# A nanobody against a streptococcal lipoate protein ligase domain

The surface our nanobody covers is mostly β-strand, rich in charged side chains, with a helix and nearby loops at its edge. It belongs to a lipoate protein ligase C-terminal domain-containing protein from Streptococcus. No binder here has been made or tested; structures and outcomes alike are computed.

Target sequence: IRYHRDGRFAGGTVDIHLEVEKGRIAKCRIYGDFFAKGNIDEVENKLIGTRLLEEDLQAVLADLDMAHYFGKISAEELVGLILSEG

Starting nanobody: QVQLVESGGGLVQAGGSLRLSCTASGRTVSDLDVAWFRQAPGKEREFLATVWASNGRTYYMDSVKGRFTISRDKGKNTVYLQMDSLKPEDTAVYYCTASEADAPYWDYWGQGTQVTVSS

Computed backbone of the complex, before any changes:
């Protein structure tokens, strides 16, 4: 199943595309105008296999330097966007 | 246009091994993200493993980790899925899939190859 979520935050816009199979992320691409220094590919790859559940997503993002990859966008904002009902 | 053709499926006894092949045409396979999926009758399609174009890294779902290995052969423009320690629950149609490295979805699909694991 293909999901698309976008949001506007104080730190910028985020546009997330997911391909989800059997409740787990099989492909992820993250776009946006958020200021970041890190290669977003690293985050996209770490999300592969993660269940679309708040605890699972937070655990993956907790291992990341959020400022390095997403600037001022928080882990909570990103998880909320991924789990939003569109 | 990218075309993917799977081969190497068949009947094998539990505990046995098979190697599936996925040969690409229209593009160099190492320039694509490539993944394997499977679907058993009456079940949801299941993502199994991927190799990424950008760095050649692999990822495996827990259900196959340690038993299945994905690899690439640039000379044959082919991706392999080596399947060891096969179980009856691995019985399914196996699909090779690919996408452009920056694309959001698995857009290219082969027609599938049947794997049947007997007890």
């Amino acid at each position: 199943i293909r999901y698309h979520r976008d949001g506007r935050f104080a730190g910028g816009t985020v546009d997330i595309h997911l391909e989800v199979e059997k409740g787990r992320i099989a492909k992820c691409r993250i776009y946006g105008d958020f200021f970041a220094k890190g290669n977003i590919d690293e985050v996209e790859n770490k999300l592969i296999g993660t269940r679309l559940l708040e605890e699972d997503l937070q655990a993956v993002l907790a291992d990341l330097d959020m400022a390095h990859y997403f600037g001022k966008i928080s882990a909570e904002e990103l998880v909320g966007l991924i789990l939003s009902e569109g | 246009q990218v075309q993917l053709v799977e081969s190497g499926g068949g009947l094998v006894q539990a505990g046995g091994s098979l190697r599936l092949s996925c040969t690409a045409s229209g593009r160099t396979v190492s320039d694509l993200d490539v993944a394997w999926f499977r679907q058993a009758p009456g079940k949801e399609r299941e993502f199994l493993a991927t190799v990424w174009a950008s760095n050649g890294r692999t990822y495996y779902m827990d259900s196959v980790k340690g038993r299945f290995t994905i690899s690439r052969d640039k000379g044959k423009n082919t991706v392999y899925l080596q399947m060891d320690s096969l179980k009856p629950e691995d019985t399914a149609v196996y699909y090779c899939t690919a996408s452009e490295a920056d694309a959001p979805y698995w857009d290219y699909w082969g027609q599938g190859t049947q794997v049947t694991v007997s007890s």

Numbering runs sequentially along each chain, without an antibody scheme. The binder's CDR3 loop lies against the target's strands, from Arg2 to Tyr31, while CDR2 meets the target's Asn45, Ile48 and Gly49. Each variant is built on, and compared with, the best so far: the working design.

## Tyr59→Gly and Tyr105→Asp

Do Tyr59→Gly and Tyr105→Asp favour binding? They strongly disfavour it in the prediction. Tyr59, in CDR2, rests on the target's Ile48 and Gly49. Tyr105, in CDR3, covers the target's Arg2, His17, Leu18 and Glu19 and hydrogen-bonds to His17. With both rings gone, the binder cannot be placed reliably, probably for want of packing surface.

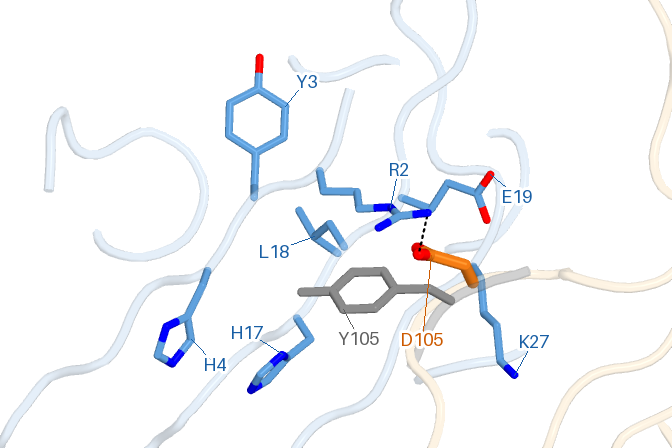
Tyr105→Asp near Arg2, His17 and Glu19, with the old side chain grey, the new one orange and target residues blue. In every panel, a dashed line is a polar contact in that particular model; the text counts only contacts that most of the models share.

## Ala103→Arg and Tyr105→Gln

How would you characterise Ala103→Arg with Tyr105→Gln? Predicted binding is badly impaired. Ala103 only grazes the target's Lys27 and Arg29, which might repel an arginine, and glutamine lacks tyrosine's flat face. No dependable complex emerges to tell us which matters.

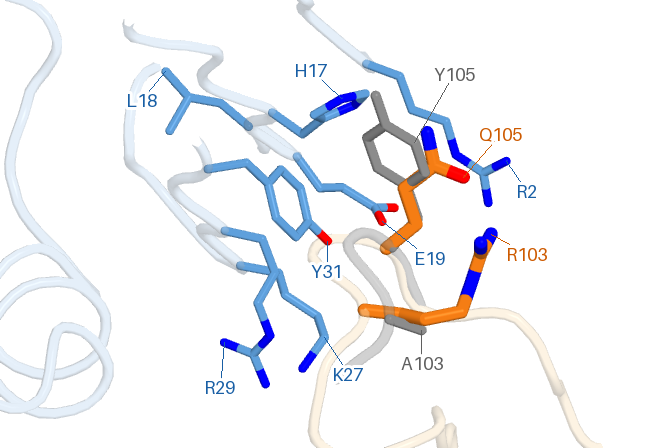
Tyr105→Gln and Ala103→Arg, overlaid on the earlier pose, near target His17, Lys27 and Arg29.

## Ser99→Leu, Asp102→Leu and Tyr105→Gly

Are Ser99→Leu, Asp102→Leu and Tyr105→Gly an upgrade? No, a steep predicted downgrade, with the docking left uncertain. Ser99 hydrogen-bonds to the target's Lys27, which a leucine side chain cannot do, and glycine removes the ring at 105. Asp102 binds the target's Tyr31 through backbone, so its replacement is harder to interpret.

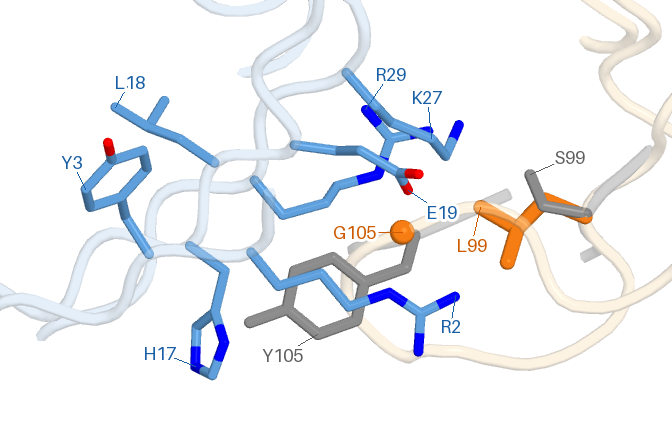
Tyr105→Gly and Ser99→Leu, overlaid on the earlier pose, near target His17, Glu19 and Lys27.

## Tyr59→Leu and Asp102→Glu

Do Tyr59→Leu and Asp102→Glu help or hinder? They favour predicted binding, and we carry both forward. Leu59 keeps a hydrophobic contact with the target's Ile48 but gives up Gly49, while Glu102 preserves the backbone bond to Tyr31. The binder's Met61 also loses the target's Arg24. These contacts do not explain the gain.

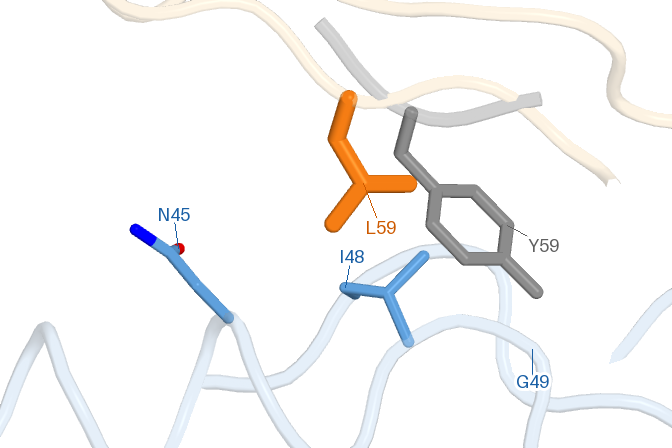
Tyr59→Leu beside target Asn45, Ile48 and Gly49.

## Asp33→Ile, Ala101→Ile and Pro104→Leu

What becomes of binding with Asp33→Ile, Ala101→Ile and Pro104→Leu? It is severely impaired in the model, which finds no convincing arrangement. Asp33, in CDR1, forms salt bridges with the target's Lys27 and Arg29, and isoleucine has no charge to offer them. Ala101 makes a backbone bond to Arg29, and Pro104 lies against His17 and Arg29; larger side chains may crowd both places.

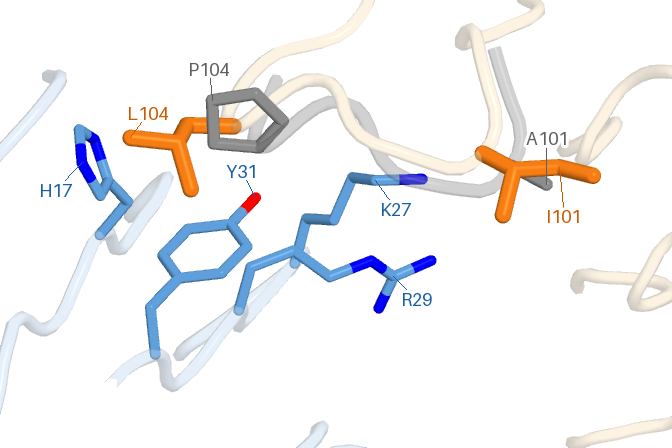
Pro104→Leu and Ala101→Ile, overlaid on the earlier pose, near target His17 and Arg29.

## Tyr105→Arg and Trp106→Thr

Would you call Tyr105→Arg with Trp106→Thr an upgrade? No, a large computed downgrade. In the working design, Tyr105 also hydrogen-bonds to the backbone of the target's Tyr3. Trp106 lies across the target's Glu19 and Lys27, bonds to Ala26's backbone, and uses its own backbone to hold Arg2 and Glu19. Losing these neighbouring rings plausibly explains why the binder no longer settles.

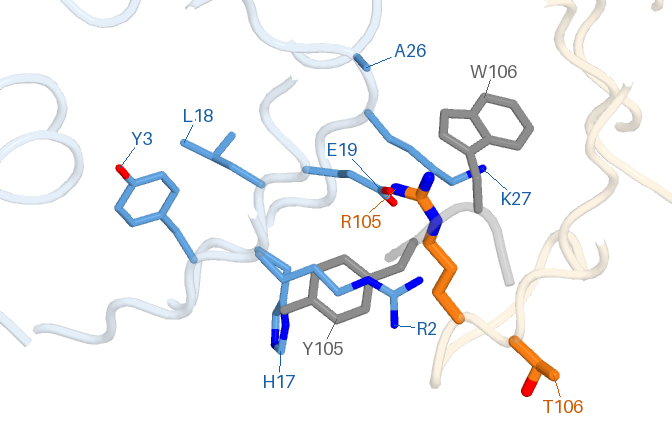
Tyr105→Arg and Trp106→Thr, overlaid on the earlier pose, near target Arg2, Glu19 and Lys27.

## Glu102→Arg, Tyr105→Leu and Trp106→Phe

Do Glu102→Arg, Tyr105→Leu and Trp106→Phe favour binding? They are predicted to disfavour it heavily, leaving no trustworthy fit. Positions 105 and 106 stay hydrophobic, but leucine is not flat, and phenylalanine lacks the indole NH that can donate to the target's Ala26. The charge reversal at 102, near the target's Tyr31, may contribute too.

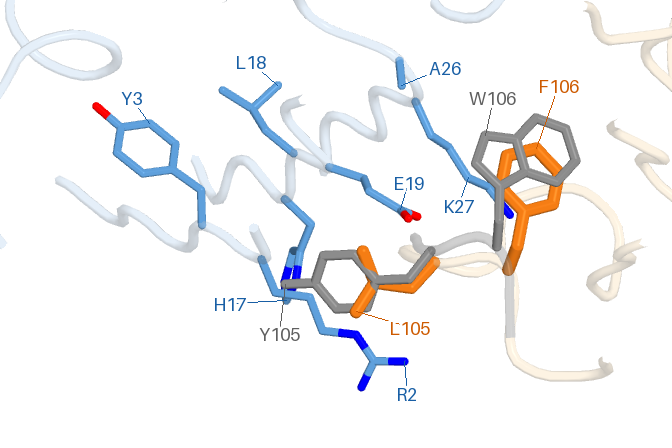
Tyr105→Leu and Trp106→Phe near target His17, Glu19 and Ala26.

## Ser99→Asp and Tyr105→Asn

How does binding fare with Ser99→Asp and Tyr105→Asn? Much worse, by prediction, and the binder's position is unresolved. Aspartate could in principle pair with the target's Lys27, as serine does. Any such benefit may be outweighed by putting a small amide where a ring covered His17 and Glu19.

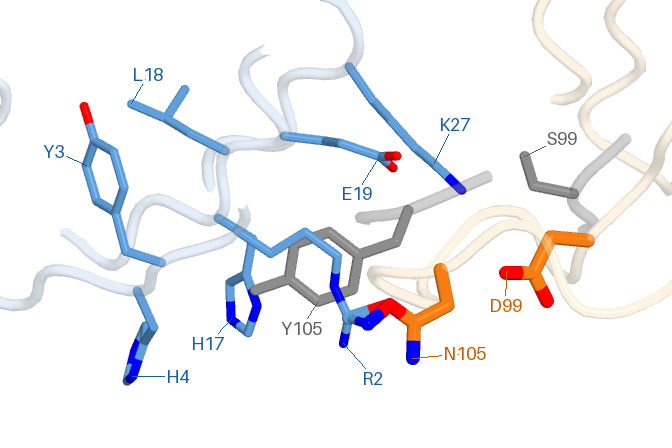
Tyr105→Asn and Ser99→Asp near target His17, Glu19 and Lys27.

## Ser99→Val and Trp106→Tyr

Is Ser99→Val with Trp106→Tyr a step up? No, a long step down in modelled binding, without a credible complex. Valine lacks the hydroxyl for the target's Lys27, and tyrosine cannot copy tryptophan's shape over Glu19 and Lys27. Notice that keeping Tyr105 is not enough.

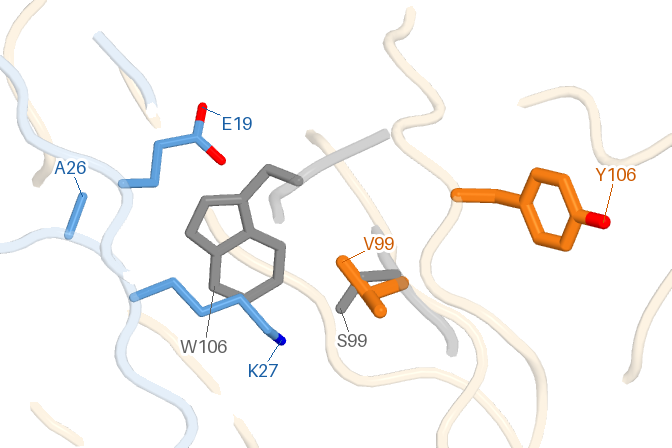
Trp106→Tyr and Ser99→Val, overlaid on the earlier pose, near target Glu19, Ala26 and Lys27.

## Leu59→Tyr, Tyr105→Pro and Asp107→Glu

Do Leu59→Tyr, Tyr105→Pro and Asp107→Glu work for binding or against it? Strongly against, in the prediction, with no clear docking. Tyrosine at 59 already fitted beside the target's Ile48 at the start, and glutamate keeps the charge with which Asp107 pairs with the target's Arg2. Proline, which removes the aromatic ring and constrains the backbone, is the likeliest cause.

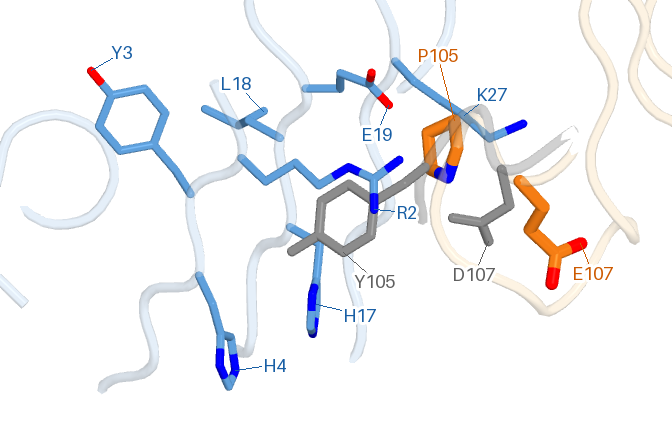
Tyr105→Pro and Asp107→Glu, overlaid on the earlier pose, near target Arg2, His17 and Glu19.

## Leu59→Phe and Tyr105→Ile

What should we expect of Leu59→Phe with Tyr105→Ile? Greatly impaired binding is predicted, and the placement is unreliable. Phenylalanine resembles the original tyrosine beside the target's Ile48, so suspicion falls on branched isoleucine. The patch around the target's His17 may need flatness as well as hydrophobicity.

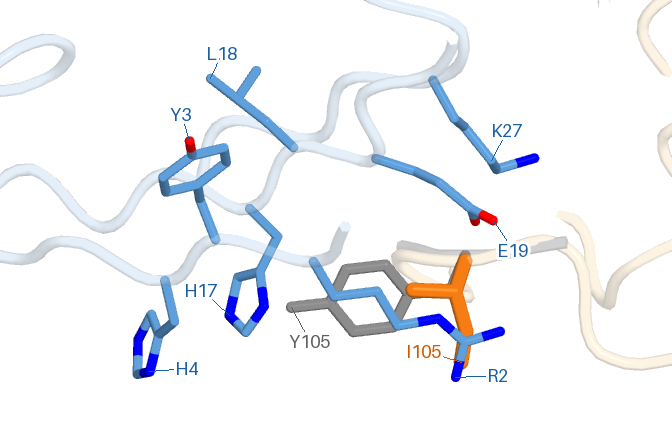
Tyr105→Ile near target Arg2, His17 and Glu19.

## Ala101→Pro and Pro104→Gly

Are Ala101→Pro and Pro104→Gly an upgrade? Yes, a predicted upgrade, and both join the working design. Pro101 keeps the backbone bond to the target's Arg29. Gly104 trades proline's packing on His17 and Arg29 for light contact along the strands, and Tyr105 loses its hydrogen bond to His17.

In return, the binder's Glu100 and Ala103 gain backbone bonds to the target's Lys27, and Asp33 now nestles against that lysine too. Perhaps proline steadies the loop while glycine lets it lie closer, though we cannot separate their effects.

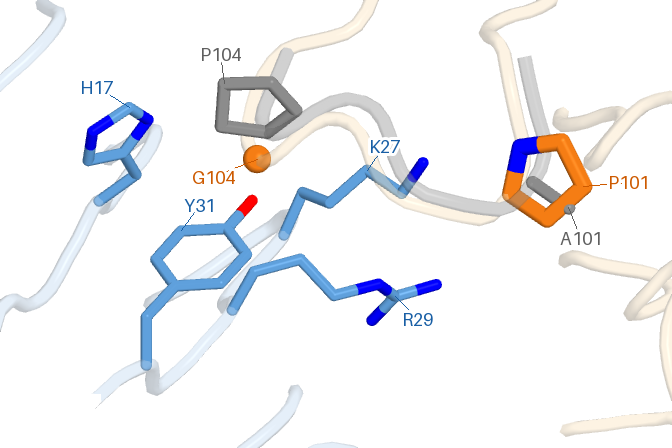
Pro104→Gly and Ala101→Pro near target His17, Lys27 and Arg29.

## Ser54→Pro, Pro101→Leu and Tyr105→Phe

Do Ser54→Pro, Pro101→Leu and Tyr105→Phe favour binding? They sharply disfavour it in the computation, which yields no firm pose. Ser54 has no lasting target contact, but proline could distort CDR2. Leucine at 101 adds bulk and flexibility beside the target's Arg29. Phenylalanine keeps the ring at 105 but drops the hydroxyl, the likely partner of the target's Tyr3. Any of these could be responsible.

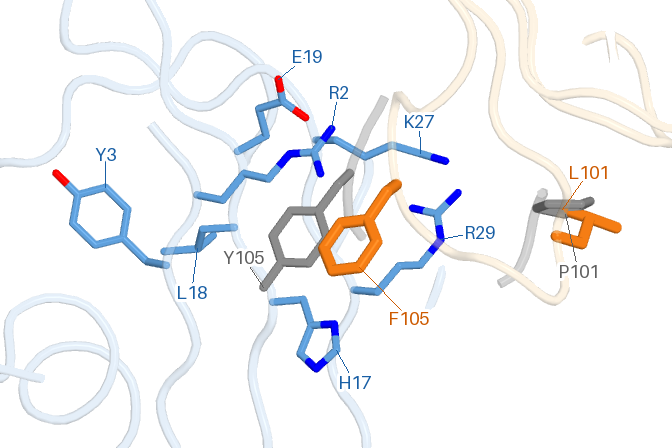
Tyr105→Phe and Pro101→Leu, overlaid on the earlier pose, near target Tyr3, His17 and Arg29.

## Leu59→Pro and Tyr105→Lys

How would you describe the effect of Leu59→Pro with Tyr105→Lys? Modelled binding is greatly impaired, and the orientation is in doubt. Proline may disturb the backbone that presents Leu59 to the target's Ile48. Lysine could reach the target's Glu19, but brings positive charge near Arg2 and offers no ring.

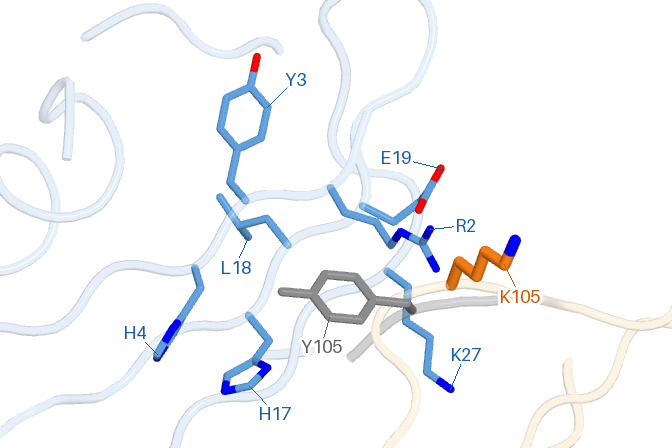
Tyr105→Lys near target Arg2, His17 and Glu19.

## Gly104→Ile and Asp107→Tyr

Is Gly104→Ile with Asp107→Tyr an improvement? No, a major predicted downgrade, with no well-defined complex. Gly104 skims the target's strands near His17, Cys28 and Arg29, where isoleucine may not fit. Tyrosine at 107 also gives up the salt bridge to the target's Arg2.

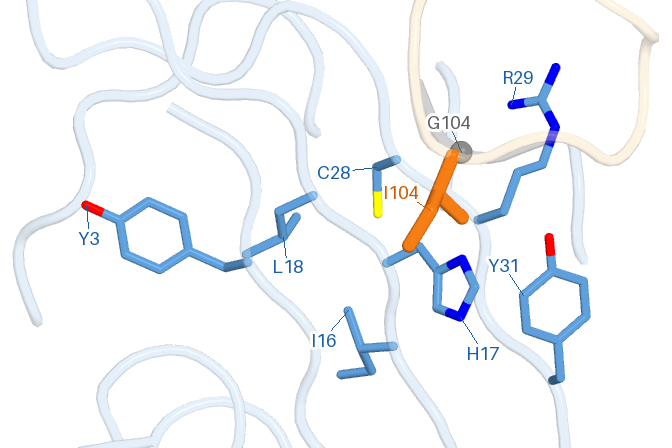
Gly104→Ile, overlaid on the earlier pose, near target His17, Cys28 and Arg29.

## Ser54→Arg, Ala103→Ser and Tyr105→Phe

Do Ser54→Arg, Ala103→Ser and Tyr105→Phe favour or disfavour binding? They favour it in the prediction, and all three stay. Arg54 just brushes the target's oppositely charged Asp41, and Ser103 retains the backbone bond to Lys27. Phe105 loses the bond to the target's Tyr3 but keeps tyrosine's packing and adds His4.

No single mutation can take the credit. Still, the hydroxyl looks dispensable, suggesting that the earlier Phe105 variant suffered from Ser54→Pro or Pro101→Leu.

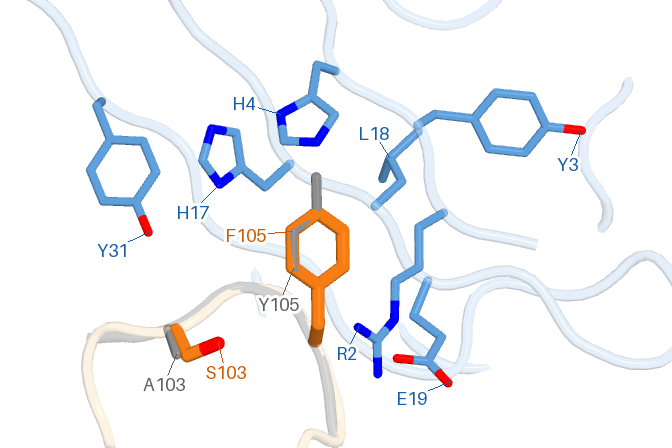
Tyr105→Phe and Ala103→Ser near target His4, His17 and Tyr31.

## The design and its target

This variant is the best overall. Its predicted binding is far better than the starting nanobody's, although the modelled interface is only moderately certain.

Final sequence: QVQLVESGGGLVQAGGSLRLSCTASGRTVSDLDVAWFRQAPGKEREFLATVWARNGRTLYMDSVKGRFTISRDKGKNTVYLQMDSLKPEDTAVYYCTASEPESGFWDYWGQGTQVTVSS

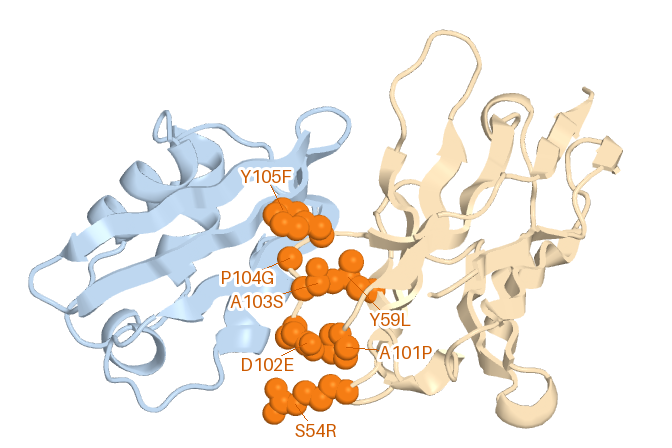
The final complex, target pale blue and binder pale orange, with side chains that differ from the start as orange spheres.

So what does this target want? With the caution that mutations always came in groups, the predictions favour neighbouring rings in CDR3: phenylalanine or tyrosine at 105, over the target's Arg2 and His17 to Glu19, and tryptophan at 106, across Glu19, Ala26 and Lys27. They favour a compact loop, with Pro101, a small residue at 103 and Gly104, whose backbone can bond to the target's Lys27, Arg29 and Tyr31.

They also favour keeping the binder's Asp33 and Ser99 as partners for the target's Lys27, Asp33 for Arg29 too, and Asp107 for Arg2. At the edge, Leu59 suits the target's Ile48. The binder's Phe37 and Phe47 pack by the target's Ala26, and its Arg45 pairs with Glu21, though these framework positions were never varied.

The predictions argue against non-aromatic residues at 105, replacements for Trp106, bulky aliphatic side chains at 101 or 104, and removing the acids that meet the target's positive charges.